# Reading a minibinder's interface with a nucleoside 2-deoxyribosyltransferase domain

The target is a nucleoside 2-deoxyribosyltransferase domain-containing protein from Streptomycetaceae. The site centres on one of its helices and the loop that follows.

Target sequence: MRLVEYPQHYEPDGSPSIYLAGSGTSRPGWQASAVALLDAAGFTGAVLNPQPCDPATGPSGAWTSSGWQEHNLRRNGVVLLWCPLGAQQIRDVHLSRHSRTALVVGCDRGDPAQRAVHAELLALMPRLSIVTDLAATVRAALAHFNAPAATRP

Starting binder, 64 residues: SLHIKLSDENVPIFMRYLKKLRKAQRKGDKKRIIKLLKKVKNPTVRAVFRYLYPEAFEEIDANQ

A model of the two together, with the target as the first chain:
């Protein structure tokens, strides 16, 4: 597995890639948990983390955080969106990704406010799957690449 | 963990009810919400609404 964290340069090579979209502030450490789940599942592609716990000092290639996110959001096989803040974030991610990039959205079942977000998601995109925990969301992202069966929860 | 995907035939059914349910919710019309949810016959669509409106379904289930 190749982990690419802001502000590191990402060069796509045609292999599977997953971009970890979502707010770290409402779910601290979720990106690290997603990386661990992907690694344990035997994912061999690239994982892009826009919000590492300990980002490298100084921007690599002079990237701002927003510039790095805008640049790399379009260059993946899957965008994994965990616990979106509302319909606007879902719409922004949907419109900003490459049209051939899959979008997988998860909303934490344990948080009643996320039910309201799921209702907004389904009103905008009724064909998206409803996924309600991070492990299931990671499996849904891996299913896009036909991940090995050993990745059971 | 919940993983539900609506089929193409279920999407129009779901959207028709969701529009009415969201309007009733904005008005605070709890009786209308319960009345609408009782009308949902499709099992998959009903399962999605049970997830989205769990308190309303607790009341529906309690009165059976």

Nothing here is measured in a lab: every structure and every verdict comes from computation. Each mutant carries swaps in the binder and is compared with the reference, the best design so far.

## The binder's first helix and opening loop

Q: Would we expect R22→Y to bind less well than the reference?

A: Yes, weaker binding is predicted. R22 only grazes target A123, and the mutant cannot be placed reliably. So faint a contact does not explain the loss.

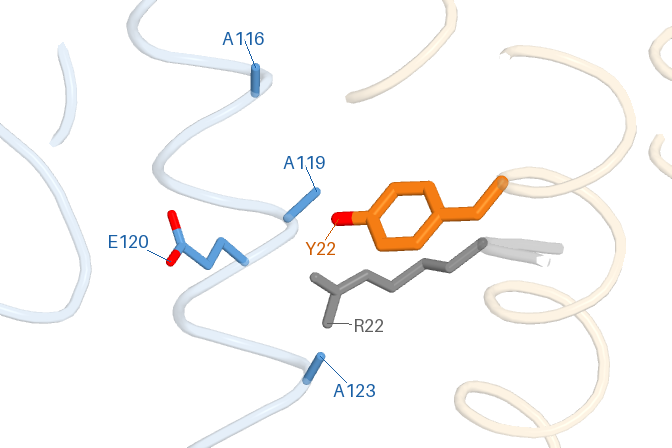
R22→Y near target A119, E120 and A123, with the old side chain gray, the new one orange and the target's residues blue. Only one of the repeated predictions is pictured each time, with dashes for its possible hydrogen bonds; only those that persist from model to model count as bonds in the text.

Q: Is it fair to say that L2→F, D8→E and V11→F together outperform the reference?

A: No, they are predicted to underperform. In the reference, L2 makes backbone hydrogen bonds with target T132, D8 forms a salt bridge with target R127, and V11 rests against target P126. All three side chains grow, perhaps too much, and the binder's position becomes uncertain.

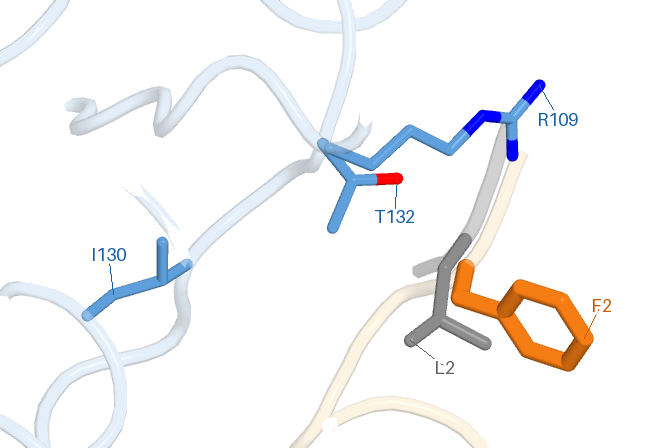
L2→F beside target R109, I130 and T132.

Q: Should we worry about F14→L, R22→W and E55→M?

A: Yes, binding is predicted to worsen. F14 covers target L122, E55 pairs with target R115, and R22 brushes target A123. The mutant gives up the ring at 14 and two charges, and no dependable complex emerges. We cannot single out one swap.

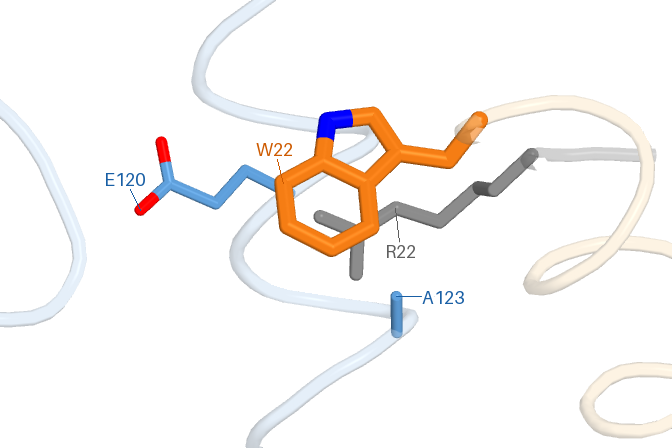
R22→W beside target E120 and A123.

Q: Would we expect L6→N with L18→Y to bind less well?

A: Yes, weaker binding is predicted. L6 skims target P126 and L18 lies against target A123, while the mutant finds no convincing fit. Both swaps bring polar groups toward a nonpolar surface, which may be the cost.

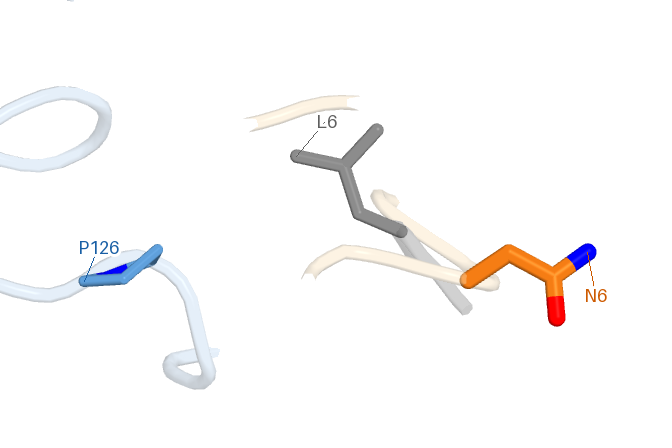
L6→N beside target P126.

Q: Does N10→E with K20→L outperform the reference?

A: It does in the prediction, and this mutant becomes the reference. Neither position touches the target consistently, before or after, so contacts do not explain the gain. An effect on the binder's own helix is possible.

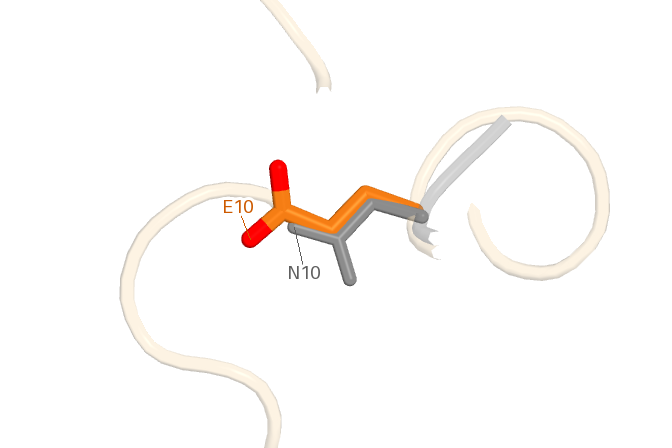
N10→E, with no target residue close enough to draw.

## Facing the target's helix

Q: Is L52→F cause for concern?

A: Yes, binding is predicted to worsen greatly. L52, in the binder's third helix, nestles against target A119. With phenylalanine the docking becomes unreliable, suggesting that a rigid ring does not fit this space.

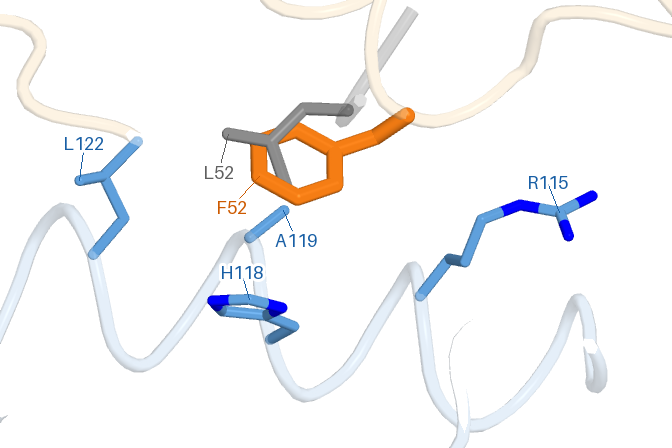
L52→F among target R115, H118, A119 and L122.

Q: Would we expect L18→F to bind less well?

A: No, better binding is expected, and the swap is carried forward. Leucine reaches target A123, whereas phenylalanine spans A119 and A123. Small alanines plausibly leave room for a flat ring. Binder F14 also gains target P126 and binder L52 gains target L122, although binder S1 loses a hydrogen bond to target D133.

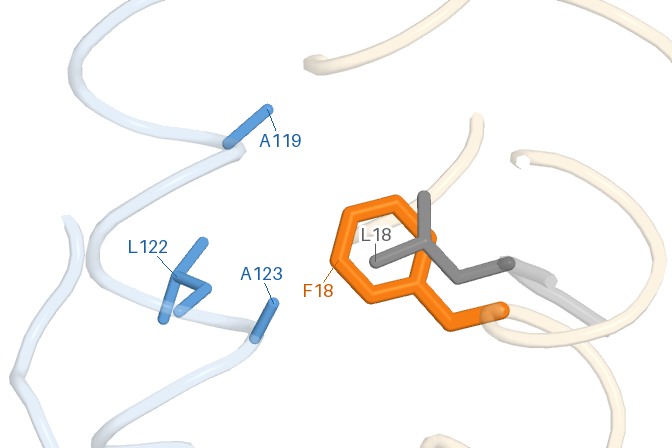
L18→F beside target A119, L122 and A123.

## Along the target's loop and around R115

Q: Can we say that I4→T, K5→Y and P54→H together outperform the reference?

A: No, they are predicted to fall far short. I4 pairs backbone to backbone with target I130, K5 leans on target S129, and P54 meets target R115. The mutant has no trustworthy placement. Threonine keeps the backbone groups, so any harm from that swap presumably comes through its smaller, more polar side chain.

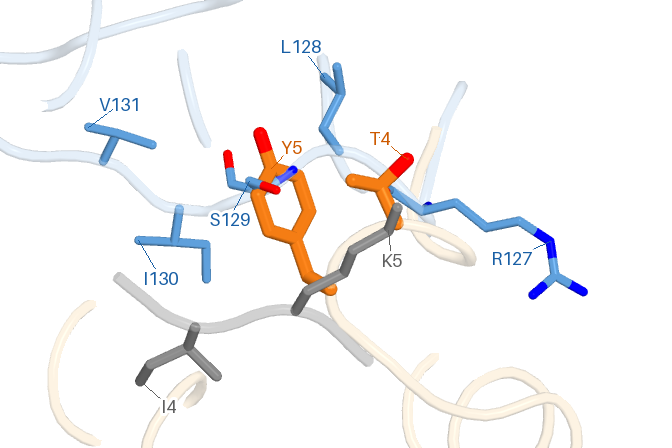
K5→Y and I4→T, laid onto the earlier design's pose, along target residues R127 to V131.

Q: Should we be uneasy about I4→E, V11→F and R22→K?

A: Yes, a large loss is predicted. In this reference, I4 pairs with target I130, V11 touches target P126 and R127, and R22 forms a salt bridge with target E120. The mutant cannot be positioned with confidence. A charge near I130 or crowding near P126 could be responsible.

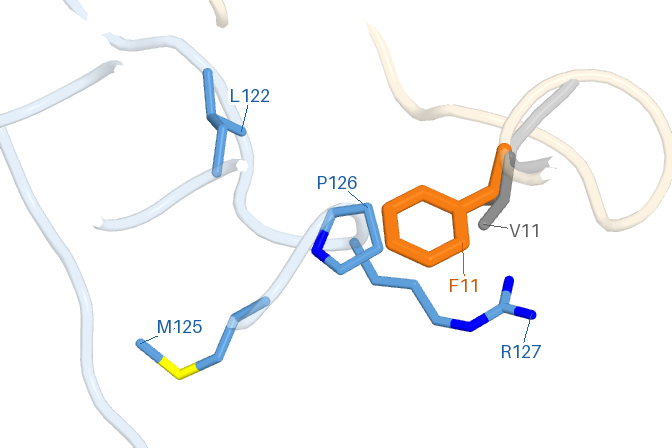
V11→F, laid onto the earlier design's pose, near target L122, P126 and R127.

Q: Is V11→Y with P54→D expected to bind less well?

A: Yes, much weaker binding is predicted. Y11 keeps target P126, leaves R127 and hydrogen-bonds to the backbone of A123. D54 turns proline's contact with target R115 into a salt bridge, and binder S1 regains target D133. However, binder F14 and M15 lose target P126, and binder L52 loses target L122. New polar bonds apparently do not repay the lost nonpolar packing.

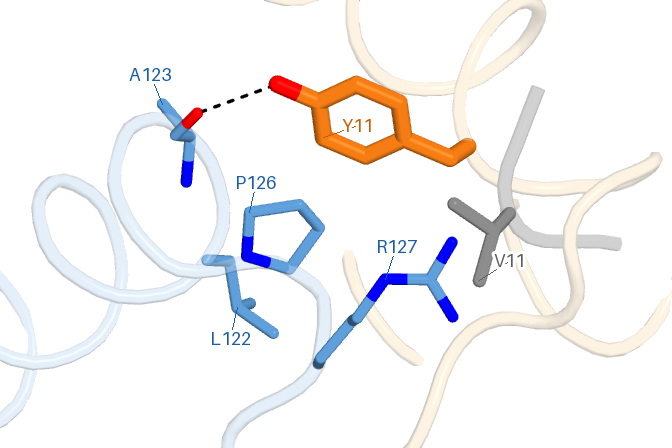
V11→Y near target L122, A123, P126 and R127.

## Around target H118 and its neighbours

Q: Is it true that Y51→W outperforms the reference?

A: No, it is predicted to do far worse. Y51 fits among target R115, H118, I130 and T132 and hydrogen-bonds to H118. Tryptophan is bulkier and lacks the hydroxyl, either of which could explain why no reliable complex appears.

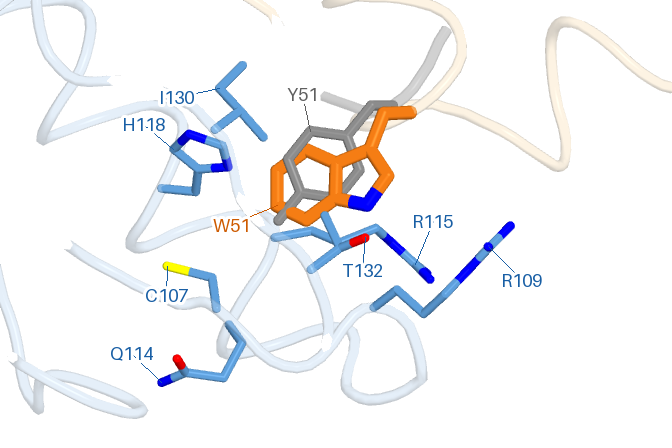
Y51→W among target R115, H118, I130 and T132.

Q: Should R22→Y worry us in the present reference?

A: Yes, predicted binding drops sharply. Here R22 forms a salt bridge with target E120, which neutral tyrosine cannot do, and the placement becomes doubtful. The same swap also hurts in the starting design, without that bridge, so it is probably only part of the explanation.

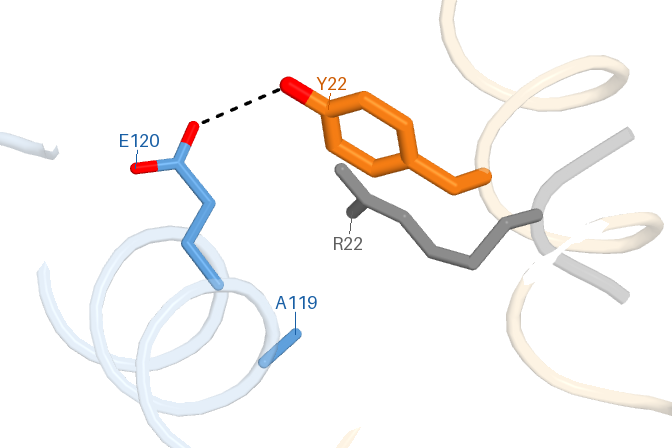
R22→Y near target A119 and E120.

Q: Would we expect L6→M, L20→K and I34→K together to bind less well?

A: No, better binding is predicted, making this the new reference. M6 lightly reaches target L122 as well as P126, and binder S1 recovers its hydrogen bond to target D133. Positions 20 and 34 have no lasting target contact either way. No swap earns the credit alone, and position 20 is back to its original lysine.

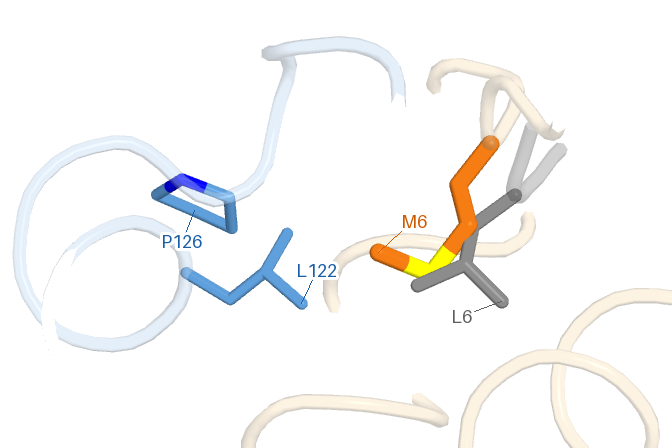
L6→M near target L122 and P126.

Q: Does Y51→F outperform the reference?

A: No, it is predicted to underperform by a wide margin. The ring still touches target R115, H118, I130 and T132, but the hydrogen bond to H118 disappears. Only a hydroxyl is removed, so we can infer that this bond matters greatly.

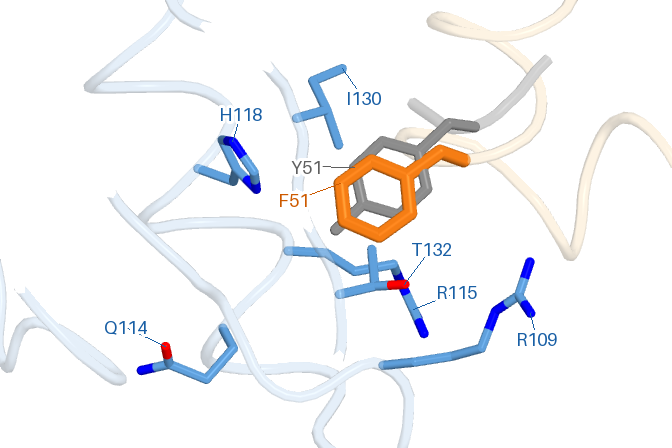
Y51→F among target R115, H118, I130 and T132.

## Across the binding face

Q: Need we worry about K5→L, F18→D and Y51→R?

A: Yes, binding is predicted to worsen, and the binder docks differently. L5 trades target S129 for A40, D18 hydrogen-bonds to target S33, and R51 just brushes target D39. Replacing two central rings with charges probably spoils the match to the original site.

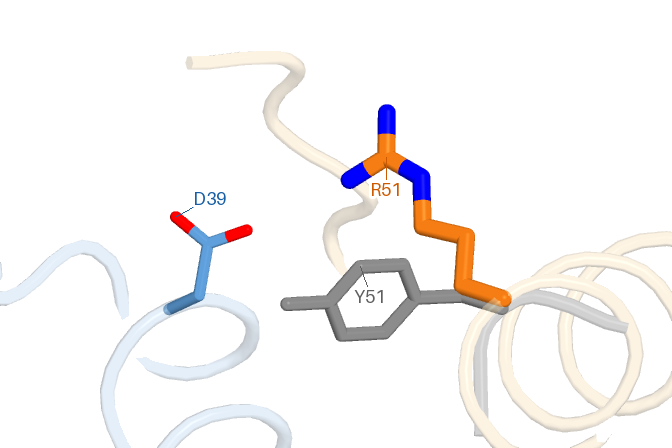
Y51→R near target D39, with the old binder laid onto the new pose.

Q: Are M6→N, S7→T and F18→Y together expected to bind less well?

A: Yes, far weaker binding is predicted, with no credible docking. F18 covers target A119, L122 and A123, M6 grazes target L122 and P126, and S7 has no regular contact. Polar groups may suit this patch poorly, but N6 and Y18 only ever appear together, so we cannot separate them.

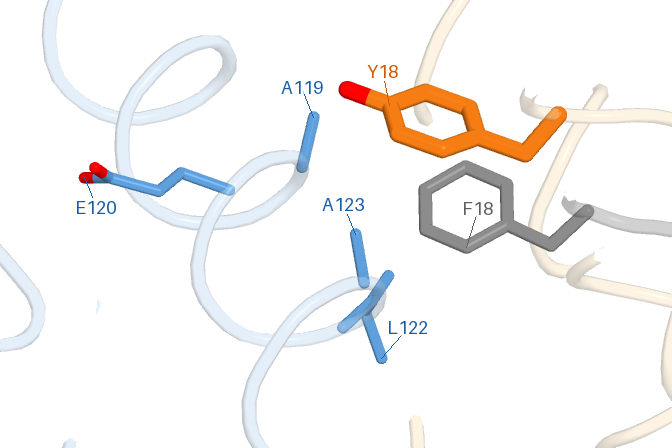
F18→Y beside target A119, E120, L122 and A123.

Q: Is it fair to say that I4→V, L52→F and P54→I together outperform the reference?

A: No, they are predicted to perform far worse. In the reference, I4 pairs with target I130, L52 contacts target A119 and L122, and P54 meets target R115. The mutant's position is unresolved. L52→F is the likeliest cause, since it also hurts alone.

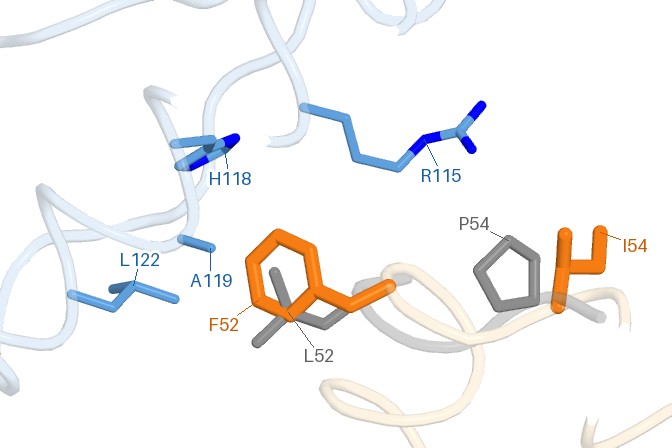
L52→F and P54→I near target R115, H118, A119 and L122.

## What this target wants

The best design carries L6→M, N10→E, L18→F and I34→K. It has a confidently modelled interface and is predicted to bind far better than the start.

Final binder: SLHIKMSDEEVPIFMRYFKKLRKAQRKGDKKRIKKLLKKVKNPTVRAVFRYLYPEAFEEIDANQ

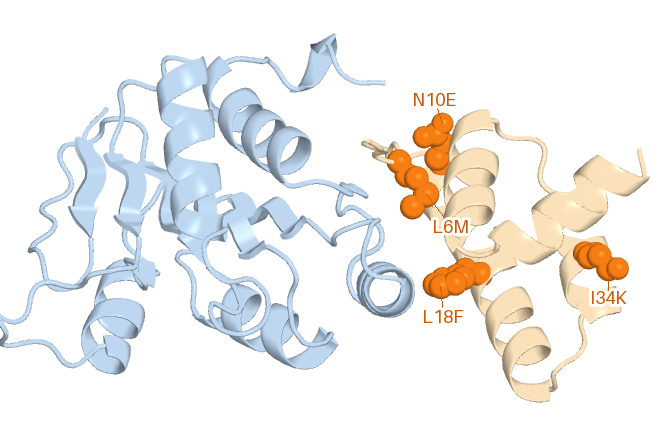
The whole final complex, with the target pale blue, the binder pale orange and side chains that differ from the start as orange spheres.

The predictions favor tyrosine at binder position 51, with its ring enclosed and its hydroxyl bonded to target H118. Over target A119, L122 and A123, they favor phenylalanine at 18 and leucine at 52. Arginine at 22 fares better than tyrosine.

Other positions are varied only in combination or not at all, so the evidence is softer. The favored design runs its opening backbone along target I130 and T132, sets nonpolar V11, F14 and M15 against target P126, and pairs acidic D8 and E55 with target R127 and R115.

The predictions argue against a ring at 52, losing the hydroxyl at 51, and trading nonpolar packing for extra polar bonds. More tentatively, they disfavor large rings at 11 and polar side chains at 4, 6 and 18.